Reading a nanobody interface with a GNAT acetyltransferase

The target is a GNAT acetyltransferase domain-containing protein from Nitrosomonas cryotolerans. Its site combines helices, strands and loops, with hydrophobic side chains among charged ones.

Target sequence: MGMPPFIIRLVNWRDEAHLLRPVREAVFIKEQQIPAELEWDAFDISSLHALALAADGRPIGTARLLSDGHIGRMAVLQEWRGQCFDETTARGNAKQKIPACCD

Starting nanobody: QVQLVESGGGVVQTGDSLMLSCTVSGHISSNELVGWFRQTPRKQREFVAAIAVGSDATIYGNSVKGRFTVSRDNAKNMVYLRMNSLKPEDTAVYFCAVGDRRYFNGKDPDYYEYWGQGTQVTVSS

Computed backbone of the complex, before any changes:
């Protein structure tokens, strides 16, 4: 069919922090006013990360996958919300709205 | 297993100060946050403040920033919410809760696993 508006990659912090940081800064630090010392922690290095990229390569979403299986730090830039969330929820088994750009 | 008990609620006047305490029983690690939330009968639970175990980093909700202070006493396993310059709109049931900061950054009540039963604060005009 047509080209997807974005792709999702699983990445390591050491390789892709430069793309992960701006998304989390915009969502958590700027929008939600979370102190930086709570947003950034040592678990970033040991975790796997989902990175959502627009067709032009811009980072638009993140999630953090801890080694124990928990998912956190889910962020989607404001202008991209809705597209990811609605499509994934409608196609999945989940009945609740959860971030569509993660996993 | 973690248990939480709030205390210190009561009836006060506009402009007064009040301190709430949260007694934490059970194991709590450096990965955890202790948060304060409040709820009125017609509204969803509102984030008030949180403090990280270990680092003592704090977060405040916009409606309380500058008036409320969260702190903790590790030796007593207690977390405090000091509420200054109280207003009638601060009237609510106040809850403390524990969540794991590895999974979220402090404001979302859905990530807090353990909750106390709450203490009523009423601010009269």
């Amino acid at each position: 069919m047509g080209m997807p508006p974005f792709i999702i990659r699983l990445v390591n912090w050491r390789d892709e922090a430069h793309l992960l940081r701006p998304v989390r800064e915009a969502v958590f630090i700027k929008e939600q006013q979370i102190p930086a010392e709570l947003e950034w922690d040592a678990f970033d290095i040991s975790s796997l990360h989902a990175l959502a990229l627009a067709a032009d390569g811009r980072p638009i979403g993140t999630a953090r996958l801890l080694s124990d299986g928990h998912i956190g730090r889910m962020a989607v830039l404001q202008e991209w919300r809705g597209q990811c969330f609605d499509e994934t929820t409608a196609r999945g088994n989940a009945k609740q709205k959860i971030p569509a750009c993660c996993d | 297993q973690v248990q939480l008990v709030e205390s210190g609620g009561g009836v006060v006047q506009t402009g007064d100060s009040l301190m709430l305490s949260c007694t934490v029983s059970g194991h709590i690690s450096s990965n955890e946050l202790v948060g304060w939330f409040r709820q009125t009968p017609r509204k969803q639970r509102e984030f008030v403040a949180a403090i990280a175990v270990g680092s003592d980093a704090t977060i405040y909700g916009n409606s309380v920033k500058g008036r409320f202070t969260v702190s903790r006493d590790n030796a007593k396993n207690m977390v405090y919410l000091r509420m200054n310059s109280l207003k009638p709109e601060d009237t609510a049931v106040y809850f403390c809760a524990v969540g794991d900061r590895r999974y979220f950054n402090g404001k979302d009540p859905d990530y807090y696993e353990y909750w106390g039963q709450g203490t009523q604060v009423t601010v009269s005009s």

Residues are numbered sequentially along each chain, not by an antibody scheme. All structures and binding effects here come from computation, not from experiment.

At the start, the binder's L33 in CDR1 and A57 and I59 in CDR2 gather around the target's L38. CDR3 supplies the remaining contacts, reaching target residues that include Q32, F43, H70 and R73. Each step makes substitutions in the running best, initially this starting design.

Step 1. Is the variant with R101→K and E113→D, both in CDR3, a stronger or weaker binder than the running best?

Prediction: neither, about on par with it. Lysine keeps the backbone hydrogen bond to the target's R73 but loses arginine's salt bridge with the target's D41. Neither acid at binder position 113 makes lasting contact. The salt bridge seems dispensable, and the starting design stays.

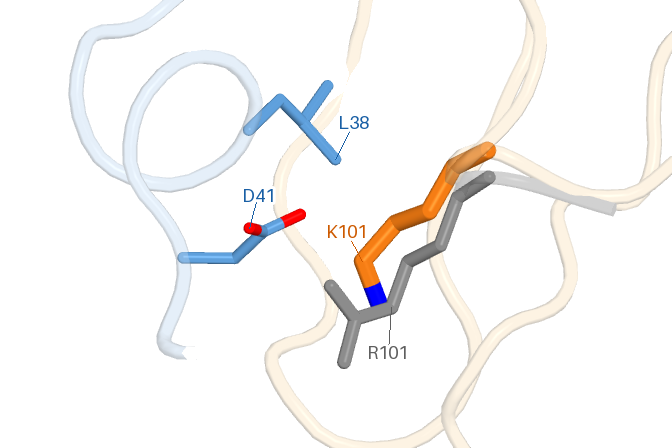
R101→K near the target's L38 and D41, with the old side chain gray, the new one orange and target residues blue. In every panel, a dashed line is a polar contact in that particular model; the description keeps to bonds found in a majority of the models.

Step 2. Would ordering I59→D in CDR2 with K107→T in CDR3 give me a better binder than I have now?

Prediction: no, an equivalent binder. Aspartate lies against the target's P35 and L38, as isoleucine does. Threonine gives up lysine's hydrogen bond to the target's Q32 backbone and only grazes I34, while the binder's Y103 gains contact with the target's D68. Neither substitution is kept.

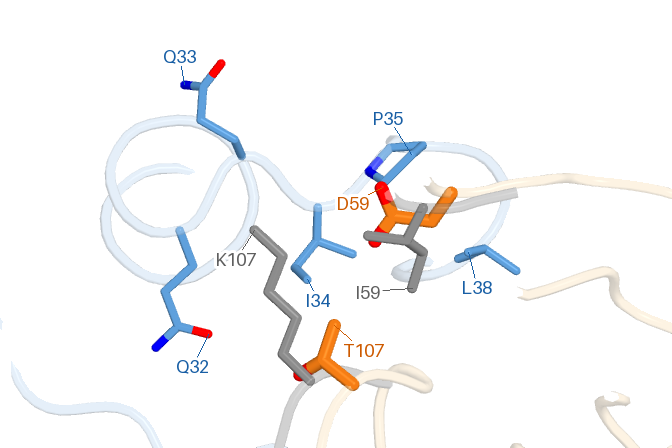
I59→D and K107→T with the target's Q32, Q33, I34, P35 and L38.

Step 3. Does the K107→L variant hold on to the target more tightly?

Prediction: seemingly yes. Lysine bonds to the target's Q32 backbone and touches I34; leucine rests against Q32 and bonds to it through its own backbone. The binder's F104 gains contact with the target's I34 and a backbone-to-backbone bond with R73. The binder's N105 leaves the target's I34 and E39 and now bonds to the backbone of R73 and M74. An uncharged side chain at 107 may let CDR3 settle more snugly. This becomes the running best.

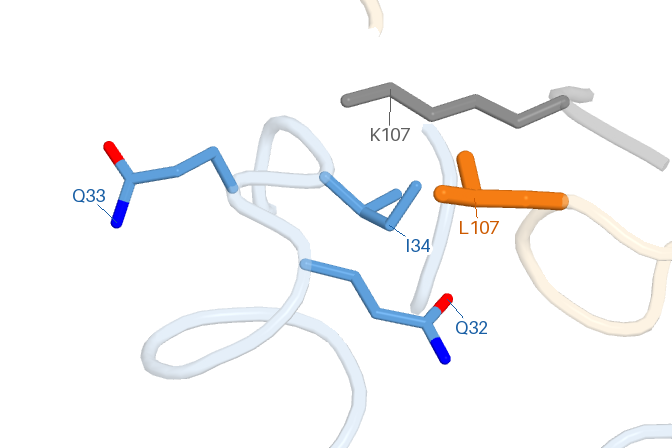
K107→L beside the target's Q32, Q33 and I34.

Step 4. Could R102→N with L107→M, both in CDR3, weaken the interaction with the target?

Prediction: yes, it likely weakens it. In the running best, R102 leans on the target's F43 and bonds through its backbone to R64, while L107 meets the target's Q32. The variant cannot be placed reliably, so its contacts offer no explanation, and it is dropped.

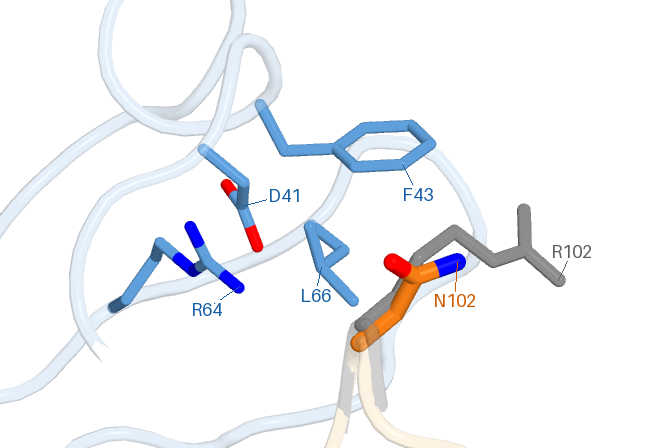
R102→N with the target's D41, F43, R64 and L66.

Step 5. Is the variant with T58→M in CDR2 and G106→V in CDR3 stronger or weaker than the running best?

Prediction: weaker. Position 58 only brushes the target's P35 either way. Glycine at 106 skims the target's F28, Q32 and I34, whereas valine presses on I34. The binder's I59, N105 and L107 lose contacts, including the L107 backbone bond to the target's Q32. Valine may crowd or stiffen the loop, though it is not tested alone.

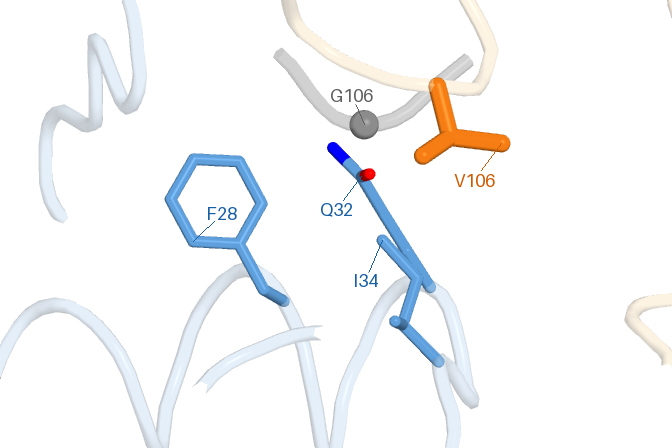
G106→V beside the target's F28, Q32 and I34.

Step 6. Would ordering N105→I in CDR3 give me a better binder?

Prediction: no, a worse binder. Isoleucine touches the target's I34, L38 and R73, but its side chain cannot replace asparagine's hydrogen bonds to the R73 and M74 backbone. Backbone bonds from the binder's F104 and L107 go too. Hydrophobic contact appears a poor trade for this polar anchor.

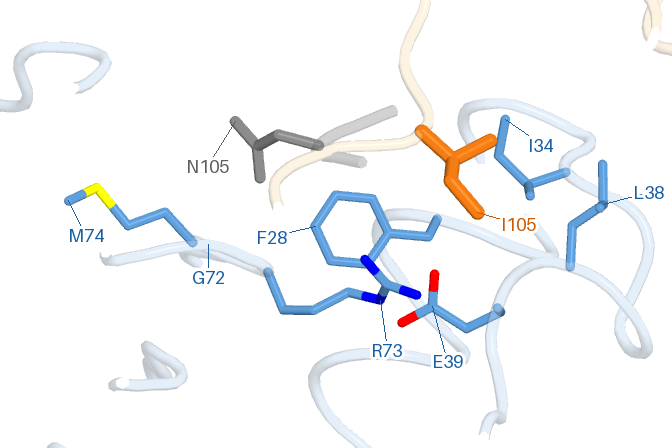
N105→I among the target's F28, I34, L38, E39, G72, R73 and M74.

Step 7. Does the variant with L107→M alone grip the target more tightly?

Prediction: seemingly not; its grip stays similar. Methionine, also nonpolar, reproduces leucine's contact and backbone bond with the target's Q32. This points to R102→N as the likelier cause of the loss in step 4. Leucine stays.

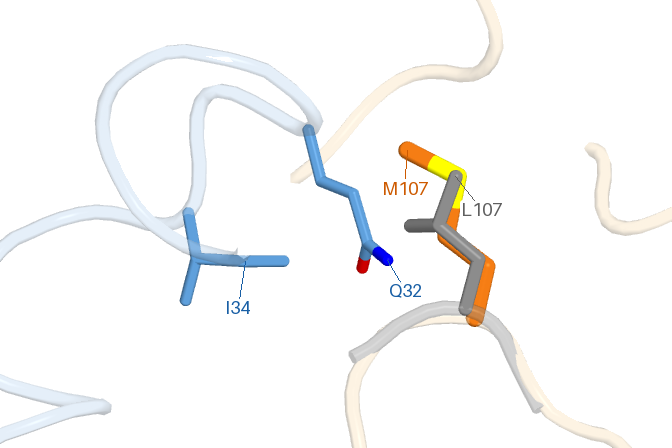
L107→M beside the target's Q32 and I34.

Step 8. Could S55→T with I59→L, both in CDR2, weaken the interaction?

Prediction: yes, it likely does. Position 55 stays clear of the target, and leucine at 59 adds the target's P35 to I34 and L38. Other contacts appear, including the binder's N31 with the target's F43, but the binder's F104 and N105 each lose a bond to the target's R73 backbone. A small CDR2 change may shift how CDR3 sits.

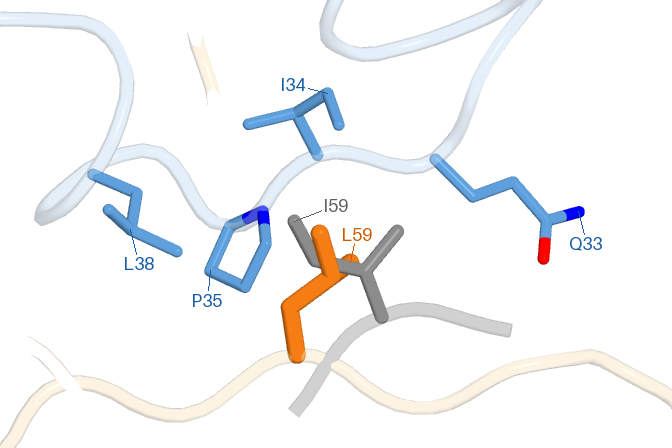
I59→L with the target's Q33, I34, P35 and L38.

Step 9. Is the variant with R102→F and N105→L in CDR3 stronger or weaker than the running best?

Prediction: much weaker. The substitutions replace the arginine beside the target's F43 and the asparagine bonded to the target's R73 and M74. No dependable bound arrangement emerges. Losing the asparagine fits step 6, but phenylalanine's share is unknown.

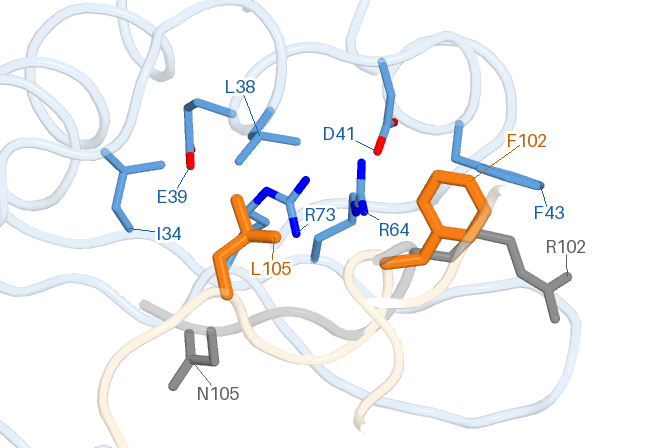
R102→F and N105→L with the target's I34, L38, E39, D41, F43, R64 and R73.

Step 10. Would ordering Y103→F in CDR3 give me a better binder?

Prediction: no, an equivalent one. Without the hydroxyl, the hydrogen bond and contact with the target's D68 vanish, yet the ring still lies against L66 and H70. The ring seems to do most of the work. Tyrosine stays.

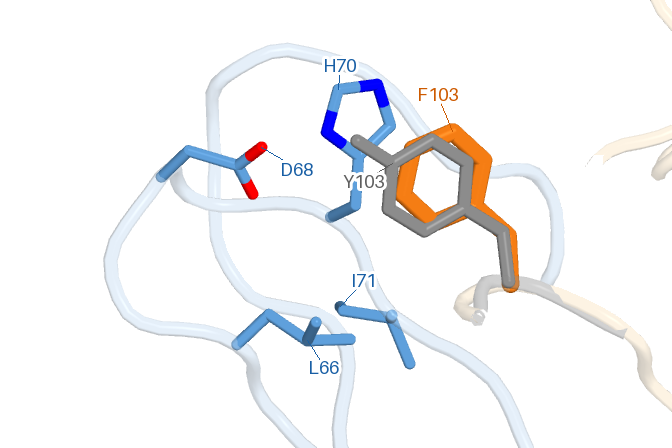
Y103→F beside the target's L66, D68, H70 and I71.

Step 11. Does the N105→Q variant hold on more tightly?

Prediction: seemingly not; its grip loosens. Glutamine keeps the amide but is one carbon longer. It touches the target's I34 and R73 and bonds to E39 instead of the R73 and M74 backbone. The binder's F104 also loses its backbone-to-backbone bond with the target's R73. Reach evidently matters as well as polarity.

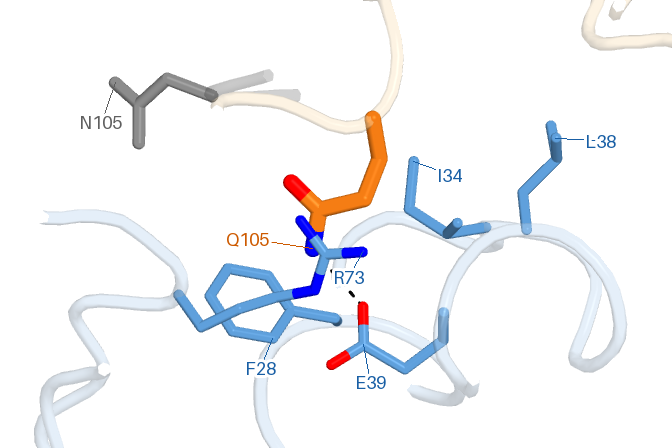
N105→Q with the target's F28, I34, L38, E39 and R73, the old binder laid onto the new pose.

Step 12. Could R101→K with N105→P weaken the interaction?

Prediction: yes, it likely weakens it. Lysine keeps the backbone bond to the target's R73 but loses the bond that arginine now makes to the target's E37 backbone. Proline touches the target's F28, I34 and R73 without asparagine's hydrogen bonds. The binder's R102 and Y103 gain backbone bonds to the target's R73 as F104 loses one. Since lysine is tolerated in step 1, proline is the likelier cause.

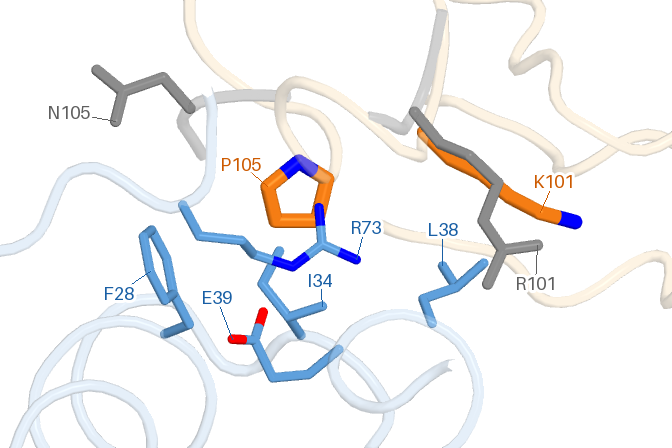
N105→P and R101→K with the target's F28, I34, L38, E39 and R73, the old binder laid onto the new pose.

Step 13. Is the variant with Y103→Q and F104→G in CDR3 stronger or weaker than the running best?

Prediction: weaker. Two rings go at once, one from the target's L66, D68 and H70, the other from I34. The variant's placement is too uncertain to read. Less buried surface and a floppier loop are plausible causes, but the two substitutions cannot be separated.

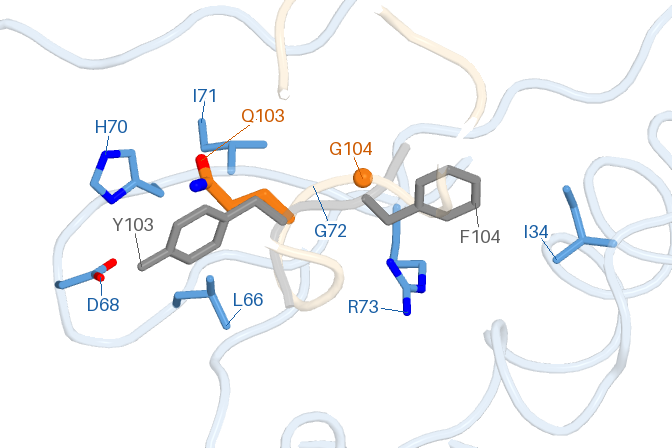
Y103→Q and F104→G with the target's I34, L66, D68, H70, I71, G72 and R73.

Step 14. Would ordering Y103→E with N105→E give me a better binder?

Prediction: no, a worse binder. E103 bonds to the target's H70 and, backbone to backbone, to G72, but leaves L66 and D68. E105 touches the target's F28 and R73 without asparagine's bonds, and the binder's F104 and L107 each lose a backbone bond. The new polar contacts apparently cannot replace the ring and the short amide.

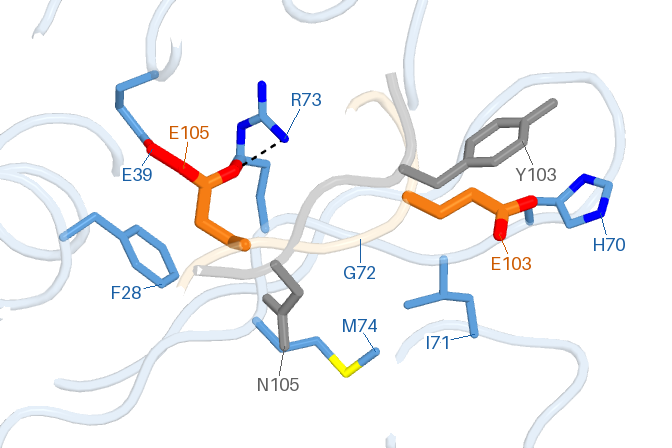
Y103→E and N105→E with the target's F28, E39, H70, I71, G72, R73 and M74.

Step 15. Does the variant with E32→K in CDR1 and R102→V in CDR3 hold on more tightly?

Prediction: seemingly yes. Binder position 32 makes no lasting contact either way. Valine keeps arginine's contact with the target's F43 and backbone bond to R64, and adds L66 and a backbone bond to R73. The binder's A52 and F104 reach the target's L38, though F104 loses one bond to R73. A compact nonpolar side chain plausibly suits this patch and removes a positive charge near the target's arginines, but valine is not tested alone. Both substitutions enter the running best.

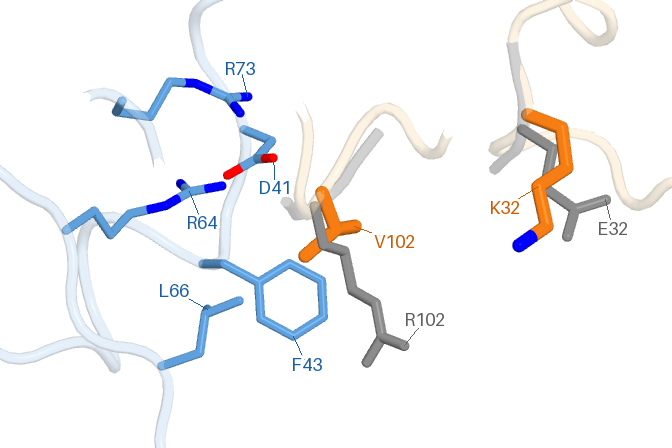
R102→V and E32→K, with the target's D41, F43, R64, L66 and R73.

Step 16. Could T58→I in CDR2 with F104→I in CDR3 weaken the interaction?

Prediction: unlikely; it should strengthen it. Position 58 still only grazes the target's P35. I104 keeps the backbone bond to the target's R73 but gives up the ring's contacts with L38 and R73. The binder's A52 leaves the target's L38, its A57 meets E37, and its framework N62 bonds to the E31 backbone. The binder may sit slightly differently, but these contacts do not clearly explain the gain. Both substitutions are carried forward.

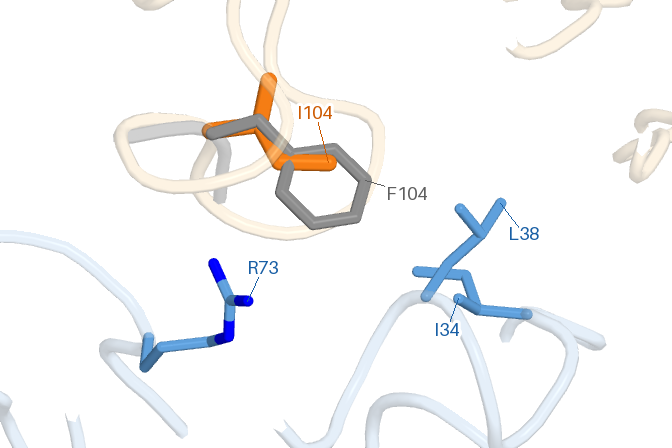
F104→I beside the target's I34, L38 and R73.

Step 17. Is the variant with V102→R and N105→G stronger or weaker than the running best?

Prediction: much weaker. Arginine keeps the target's F43 and R64 but loses valine's contact with L66 and backbone bond to R73. Glycine merely skims the target's F28, R73 and M74, with none of asparagine's bonds. The binder's L33, N62 and L107 lose contacts as well. Both substitutions may contribute, and neither is kept.

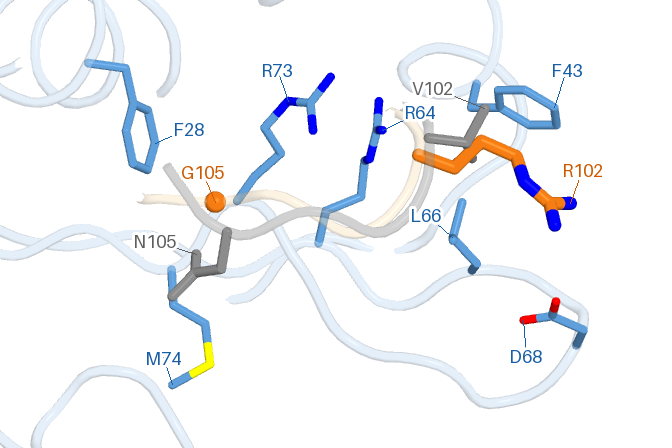
V102→R and N105→G with the target's F28, F43, R64, L66, D68, R73 and M74.

The best design overall comes from step 16 and carries E32→K, T58→I, R102→V, F104→I and K107→L. It is predicted to bind far better than the start, with a confidently modelled interface.

Final nanobody: QVQLVESGGGVVQTGDSLMLSCTVSGHISSNKLVGWFRQTPRKQREFVAAIAVGSDAIIYGNSVKGRFTVSRDNAKNMVYLRMNSLKPEDTAVYFCAVGDRVYINGLDPDYYEYWGQGTQVTVSS

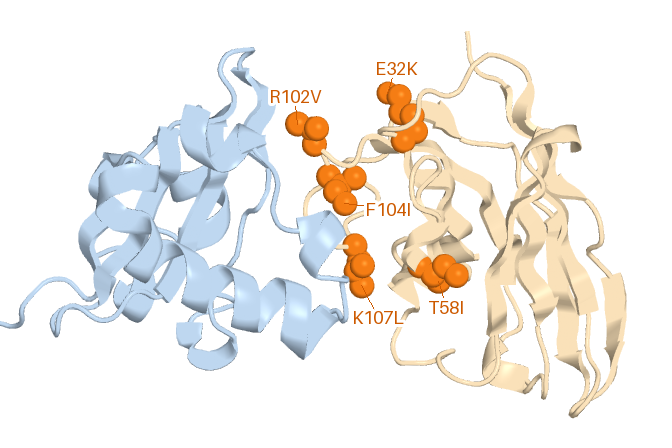
The final complex, with the target pale blue, the binder pale orange and side chains that differ from the start as orange spheres.

The predictions favor a CDR3 fastened by hydrogen bonds around the target's R73, using the backbone of binder positions 101, 102 and 104 and the side chain of N105. Asparagine at 105 is the clearest preference: every variant replacing it fares worse, whether the newcomer is hydrophobic, longer, charged, rigid or tiny.

Around that anchor, they favor valine at binder position 102 against the target's F43 and L66, an aromatic ring at 103 against L66 and H70, and leucine or methionine at 107 against Q32. Isoleucine serves at 104, while the binder's L33, A57 and I59 cover the target's L38. The salt bridge at 101 and the hydroxyl at 103 look optional. Paired substitutions counsel caution with asparagine or phenylalanine at 102, bulk at 106, leucine at 59, and stripping both rings from 103 and 104. Above all, the predictions disfavor gaining side-chain contact at the cost of the hydrogen bonds to the target's R73 and M74 backbone.